Substitutions in a nanobody against a Duganella BPSL0067 family protein

The site on this BPSL0067 family protein from Duganella poses a mixed chemical problem. Nonpolar side chains on its strands lie among charged and polar groups, so a binder must cover the former while leaving the latter with partners or water. All structures and changes in binding described here are computed, not measured.

Target sequence: MEYRYKGSLAALENAAPVGDGGSVALVCHYAGAPATAVWRPGPRVLDALRVWPGTAIATFAAPTAGYTPMQGQCAALFLAAGPPDAEGRPSYIVILEQAPQQRIQPRIVRRYTPQQVKGLRLADCDNAEAYYLIR

Starting nanobody: QVQLVEYGGGSVQAGGYLRLSCVASGSTSTIIENGWYRQAPGKERELVASISSTGRTIYADSVKGRFTISRDNAKNTVYLQMNSLKPEDTAVYYCAAFTYGGIALDYWGQGTQVTVSS

Structure prediction before any mutation:
């Protein structure tokens, strides 16, 4: 039970934002994701056997909590994994995202250790380790 | 495919400045993010600064307020202005380009040495 945009992802690049321009509106509109109150974390994106392009993904502050629509949390469409590291995990991911007053565009999301997150003061949206498939 | 060449490295005294350039060629329209990384002897390569296609920047805390990343799209060139240099900034600096055109690929320059003497 995954939410996925099956249309042309290339056609979405540089398109105008939908809804309020927030990240949730993107996945609800294109991937048919339900209201955030019912979202639960599926597999972690970096640990999933396969994530299809167009799959709706989101950050979750805690694995037992639902999605919290607050600063530093976001949703996006998955585009691609970067090259695997020595353990076979993607070294980064590419997501398709929107923000108010910006065109829909790809963004790289790197992996960070907890020490790096603290030292760079990163939000969950900045860290590939924080992304899960939406269920 | 993207090729990257760094320019502008060298030696300076502490408190000095340098400006690095990274010239990209090839399929440059697929670049979605550029970055500068550095590697000091005995240390792992670390992010110094990145800039996205929308102009969003990330800086390492150790360089915030001193370094500025910028991009000139007409020249396919990314710059790193490095001010108030410290001996701990001594490293080989690499530029990187992250691309997406159906698959995600990254490209790296050969690196340029920056040495800051006390």
């Amino acid at each position: 039970m995954e939410y996925r945009y099956k249309g042309s992802l290339a056609a979405l690049e540089n398109a105008a934002p939908v809804g309020d321009g927030g990240s949730v509106a993107l996945v609800c509109h294109y991937a048919g994701a339900p209201a955030t109150a019912v979202w639960r974390p599926g597999p972690r994106v970096l640990d999933a056997l396969r994530v299809w392009p167009g799959t709706a993904i989101a950050t979750f502050a805690a694995p037992t909590a639902g999605y919290t629509p607050m600063q530093g949390q976001c949703a996006a469409l998955f585009l691609a994994a970067g090259p695997p590291d020595a353990e076979g995990r993607p070294s980064y991911i590419v997501i398709l995202e929107q923000a108010p007053q910006q065109r829909i565009q790809p963004r790289i999301v790197r992996r960070y250790t907890p020490q790096q997150v603290k030292g760079l003061r990163l939000a969950d949206c900045d860290n590939a380790e924080a992304y899960y498939l939406i269920r | 495919q993207v090729q990257l060449v760094e320019y502008g490295g060298g030696s300076v005294q502490a408190g000095g400045y340098l400006r690095l350039s990274c010239v990209a060629s090839g399929s440059t329209s697929t670049i979605i993010e550029n970055g500068w990384y550095r590697q000091a002897p005995g240390k792992e390569r670390e992010l110094v600064a990145s800039i996205s296609s929308t102009g969003r920047t990330i800086y390492a805390d150790s360089v915030k307020g001193r370094f500025t990343i910028s991009r000139d799209n007409a020249k396919n060139t990314v710059y790193l202005q490095m001010n108030s240099l410290k001996p701990e900034d001594t490293a080989v600096y690499y530029c990187a380009a992250f691309t997406y055109g159906g698959i995600a690929l990254d490209y790296w320059g050969q690196g340029t040495q920056v040495t800051v003497s006390s």

Numbering is sequential along each chain and follows no antibody scheme. Each step makes substitutions in the running best and is compared with it.

The first step changes Y to H at position 59 in CDR2 and D to P at position 106 in CDR3. Y59 grazes target L120, while D106 lies against target Y92 and hydrogen bonds to it. The variant is a far poorer predicted binder, with no reliable placement on the target. Proline removes the hydrogen-bonding side chain and constrains the loop, but either substitution could be responsible.

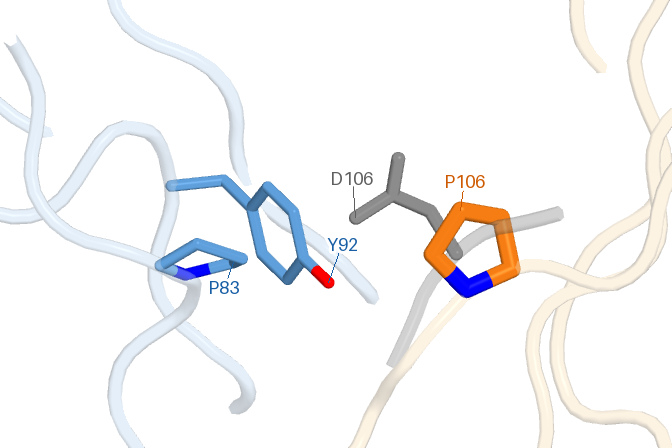
D to P at position 106 beside target P83 and Y92, with the old side chain gray, the new one orange and target residues blue. Here and below, any dashes link polar atoms that lie close in one sampled model; some don't hold up in repeat predictions, and the text doesn't count them.

The second step changes Y to P at position 100 in CDR3, where the tyrosine rests on target L79, A80 and V94. Predicted binding is much weaker, and the pose is uncertain. Proline probably cannot cover this nonpolar patch and may also distort the loop.

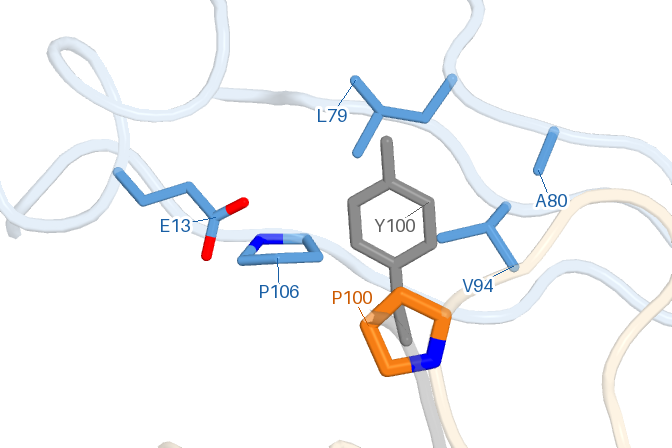
Y to P at position 100, laid onto the earlier pose, near target L79, A80 and V94.

The third step changes the same residue over that patch, Y to R at position 100. This is computed to be strongly unfavorable, again without a dependable pose. Arginine is long enough to reach, but its charge is likely a poor match for hydrocarbon surface.

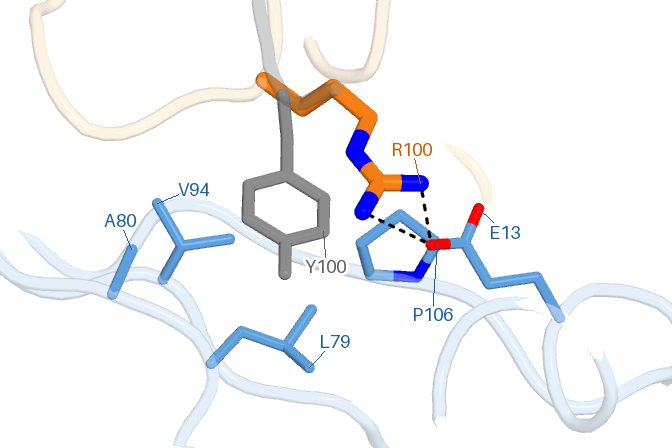
Y to R at position 100 near target L79, A80 and V94.

The fourth step combines Y to L at position 100, on the same patch, with L to F at position 105, a CDR3 residue that only brushes target Y92. The result is a poorer predicted binder. L100 keeps only target L79, and F105 meets target P83. In CDR2, the hydrogen bond to target Q105 passes from S53 to T54, and R56 trades its salt bridge with target D126 for one with target E97. Reduced coverage of the patch is a plausible cause, though the substitutions are not separated.

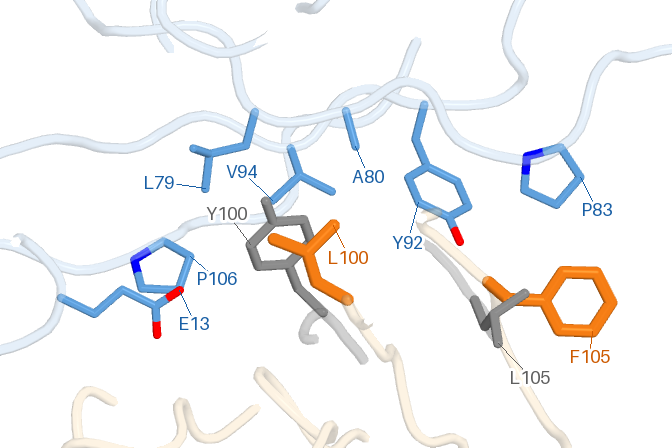
Y to L at position 100 and L to F at position 105, with target L79, P83, Y92 and V94.

The fifth step changes S to E at position 53 in CDR2, where serine hydrogen bonds to target Q105. Predicted binding is essentially unchanged, and the starting design remains the running best. E53 only skims target Q105 and P106, while binder Y100 gains contact with P106. The serine's hydrogen bond appears dispensable, or its loss is offset.

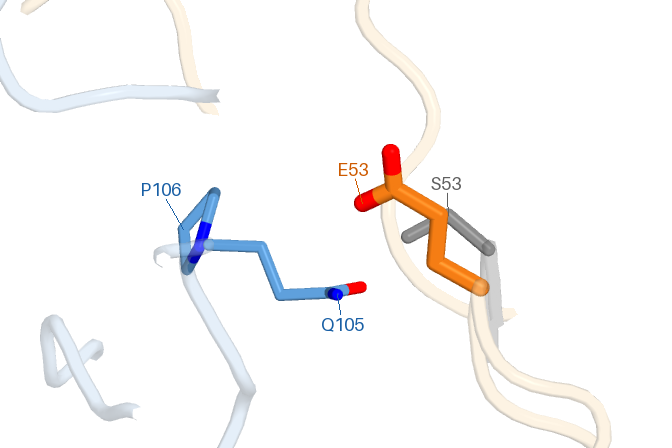
S to E at position 53 beside target Q105 and P106.

The sixth step pairs Y to F at position 100, over target L79, A80 and V94, with L to G at position 105, at the edge of target Y92. This design is predicted to bind more weakly. F100 retains the tyrosine's contacts, and G105 stays marginal. Binder I32 loses target V94, although T54, D61 and F98 gain contacts with target Q102, G119 and R110, respectively. The cost could come from the missing hydroxyl or from a loop loosened by glycine.

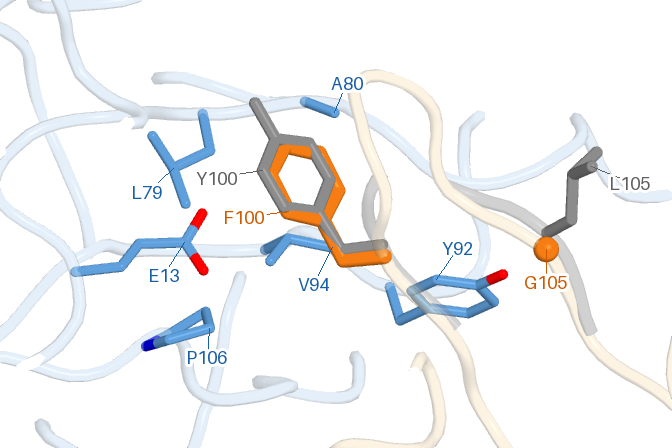
Y to F at position 100 and L to G at position 105, with target L79, A80, Y92 and V94.

The seventh step changes S to F at position 50 in CDR2 and L to R at position 105. The old residues lightly touch target R110 and Y92, respectively. The pair is computed to be highly unfavorable. F50 and binder F98 now press against R110, while R105 remains peripheral. Binder E33 gains a hydrogen bond to the backbone of target I108, and I32 loses target V94. A bulky ring may crowd the polar groups around R110, but this step does not isolate it.

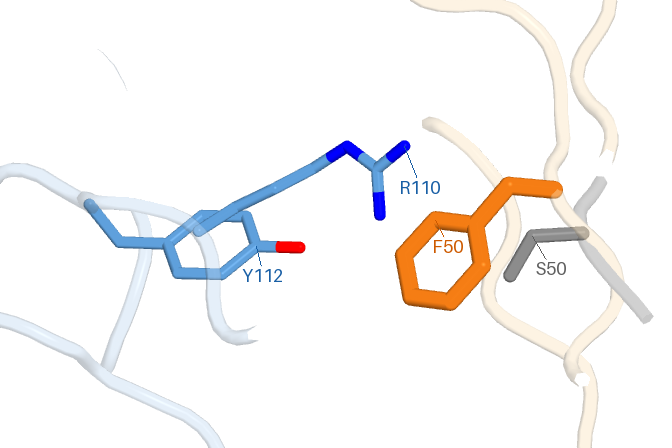
S to F at position 50 beside target R110 and Y112.

The eighth step changes Y to G at position 100, removing the side chain that covers target L79, A80 and V94. The variant is predicted to bind far more weakly and has no trustworthy pose. Glycine presumably leaves the patch bare and makes the loop more flexible.

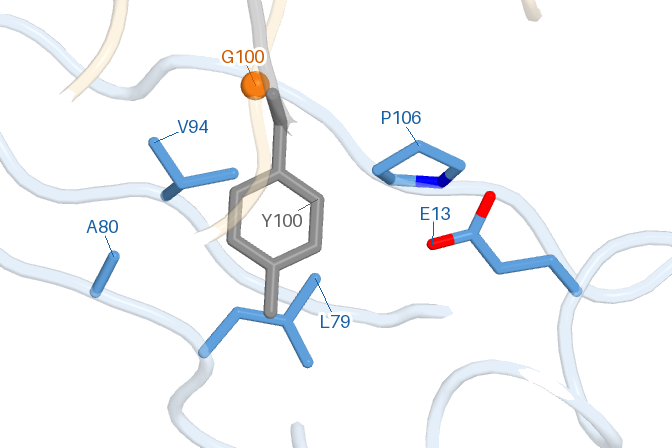
Y to G at position 100 near target L79, A80 and V94.

The ninth step changes T to L at position 54 in CDR2, where threonine has slight contact with target Q102 and Q105. A poorer predicted binder results. L54 sits against Q105, but a nonpolar side chain may shield that amide from water without offering a hydrogen bond in return.

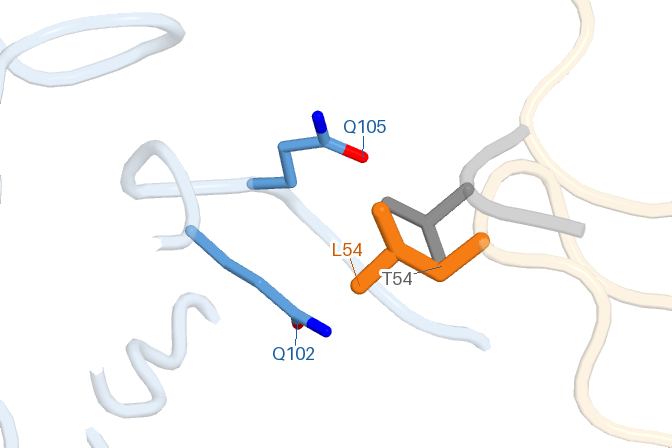
T to L at position 54 beside target Q102 and Q105.

The tenth step changes A to P at position 104 in CDR3 and L to R at position 105. A104 loosely borders target A80 through P83, Y92 and V94, and L105 grazes Y92. The variant is predicted to bind more tightly and becomes the running best, carrying both substitutions forward. P104 nestles against target A80, G82, Y92 and V94, while R105 still only brushes Y92. Binder F98 gains target R110, and Y100 exchanges target A80 for P106. Proline plausibly fills a shallow hollow and stiffens the loop, although its own share is not isolated.

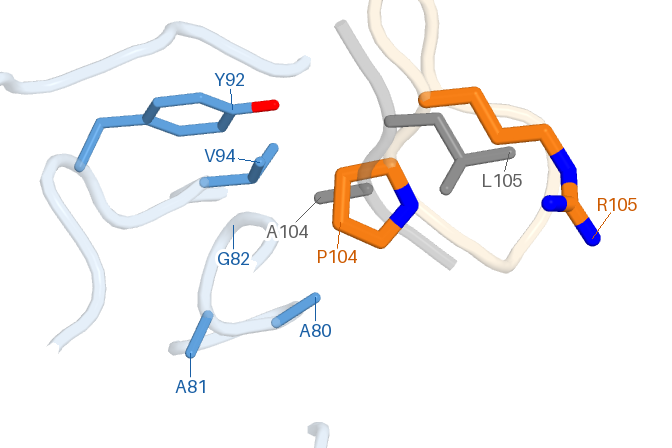
A to P at position 104 and L to R at position 105, with target A80, G82, Y92 and V94.

The eleventh step changes E to D at position 33 in CDR1. The glutamate lies against target I108 and forms a salt bridge with target R110. The substitution is computed to be favorable and joins the running best. D33 keeps both interactions, while binder D106 loses its hydrogen bond to target Y92. The contacts do not explain the gain, though a shorter acid may give up less freedom in forming the bridge.

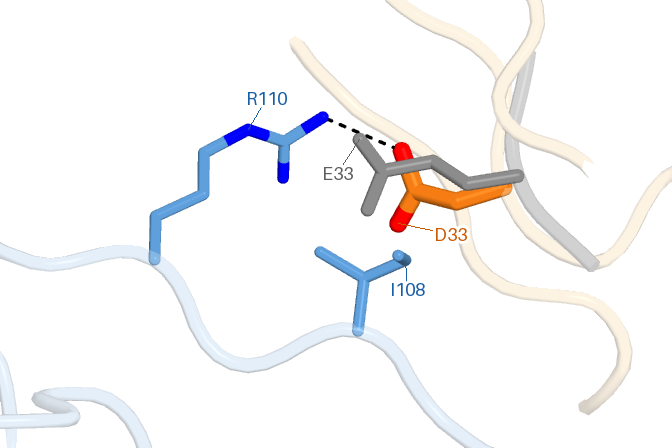
E to D at position 33 beside target I108 and R110.

The twelfth step changes R to L at position 105, restoring the original residue where arginine grazes target Y92. Predicted binding weakens, so R105 stays. L105 makes no lasting target contact, and binder P104 loses target V94. Arginine therefore contributes in this background, perhaps indirectly by helping to seat the loop.

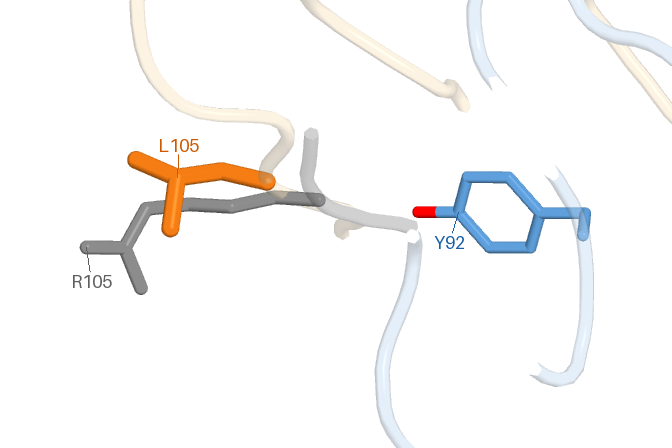
R to L at position 105 beside target Y92.

The thirteenth step changes Y to A at position 100, where tyrosine now covers target L79, V94 and P106. This is a much poorer predicted binder. A100 retains only a faint contact with V94, suggesting that a methyl group is too small for the patch.

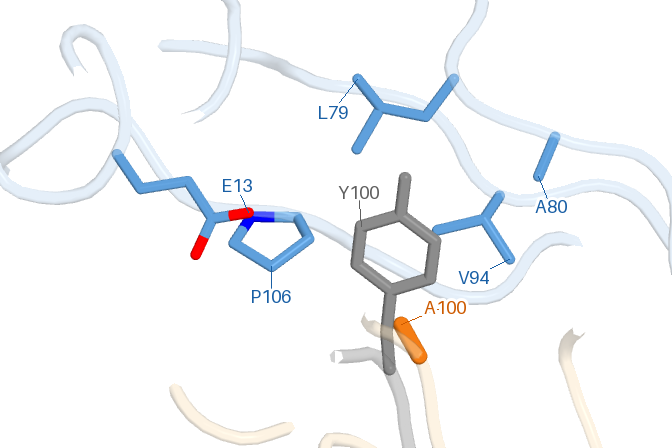
Y to A at position 100 near target L79, V94 and P106.

The fourteenth step combines R to D at position 56 in CDR2 with Y to L at position 100. R56 forms a salt bridge with target D126 and lies against the like-charged target R107, while Y100 covers target L79, V94 and P106. The combination is computed to be strongly unfavorable, and no convincing pose emerges. D56 could repel D126 and leucine probably covers less of the patch, but their effects cannot be separated.

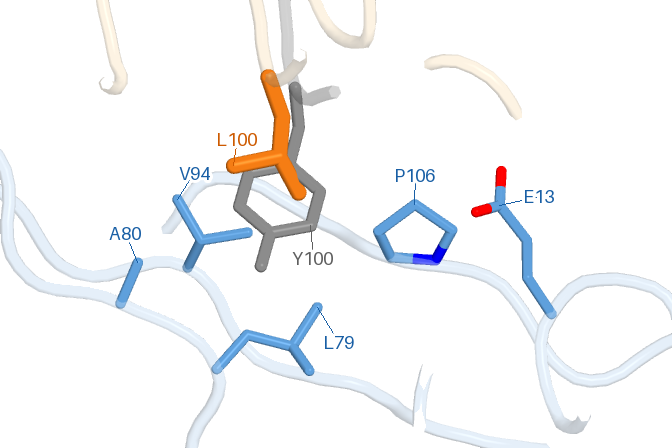
Y to L at position 100 near target L79, V94 and P106.

The fifteenth step changes I to Q at position 58 in CDR2, where isoleucine contacts target L122 and D126. The variant is a better predicted binder and becomes the running best. Q58 keeps L122 but leaves D126. Binder D106 settles against target P83 and Y92 and regains its hydrogen bond to Y92, while binder D61 loses target G119. A polar amide may suit the neighborhood of an acid better than a hydrocarbon does.

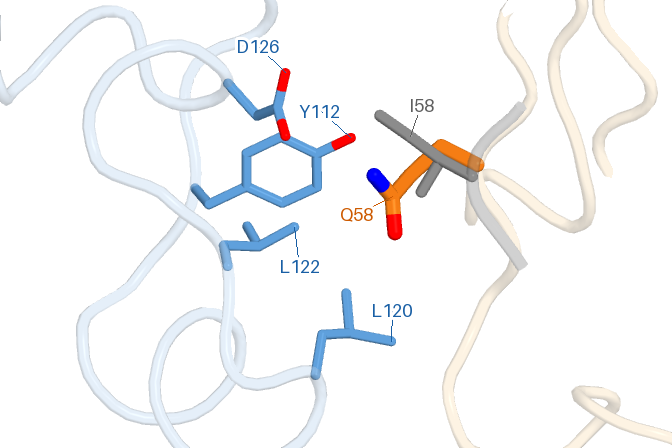
I to Q at position 58 near target L122 and D126.

The best design overall carries D33, Q58, P104 and R105. It is predicted to bind far more tightly than the starting nanobody, and its interface is modelled with confidence.

Final nanobody: QVQLVEYGGGSVQAGGYLRLSCVASGSTSTIIDNGWYRQAPGKERELVASISSTGRTQYADSVKGRFTISRDNAKNTVYLQMNSLKPEDTAVYYCAAFTYGGIPRDYWGQGTQVTVSS

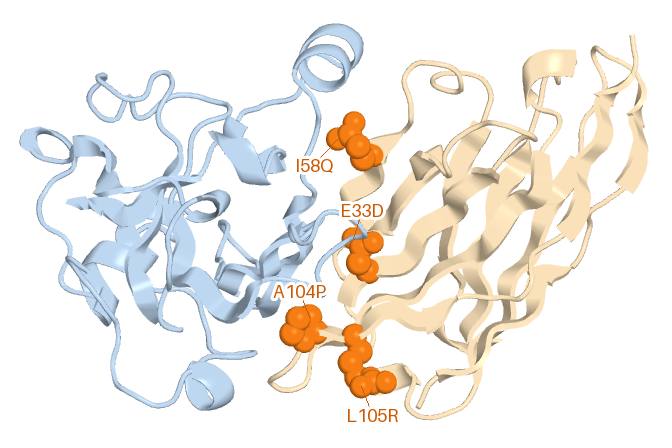
The final complex, with the target pale blue, the binder pale orange and side chains that differ from the start as orange spheres.

The predictions favor a binder that covers the target's nonpolar strand surface with CDR3. Y100 spans target L79, V94 and P106, P104 fits against target A80, G82, Y92 and V94, and F98 lies on target Y92 and I108, with binder I32 adding cover at P106 and I108. Tyrosine is the preferred residue at position 100, where glycine, alanine, proline and arginine are each very costly. Leucine and phenylalanine there appear only alongside other substitutions, always in poorer predicted binders. Arginine is favored over leucine at position 105 despite little direct contact.

Around this patch, the predictions favor polar partners. Target R110 takes a short acid at binder position 33 and hydrogen bonds from Y37 and S50. Binder R56 pairs with target D126, binder D106 hydrogen bonds to target Y92, and glutamine is preferred to isoleucine at position 58, while position 53 accepts serine or glutamate. Leucine at position 54 is best avoided. So, less certainly because each comes in a pair, are phenylalanine at 50, aspartate at 56, histidine at 59 and proline at 106.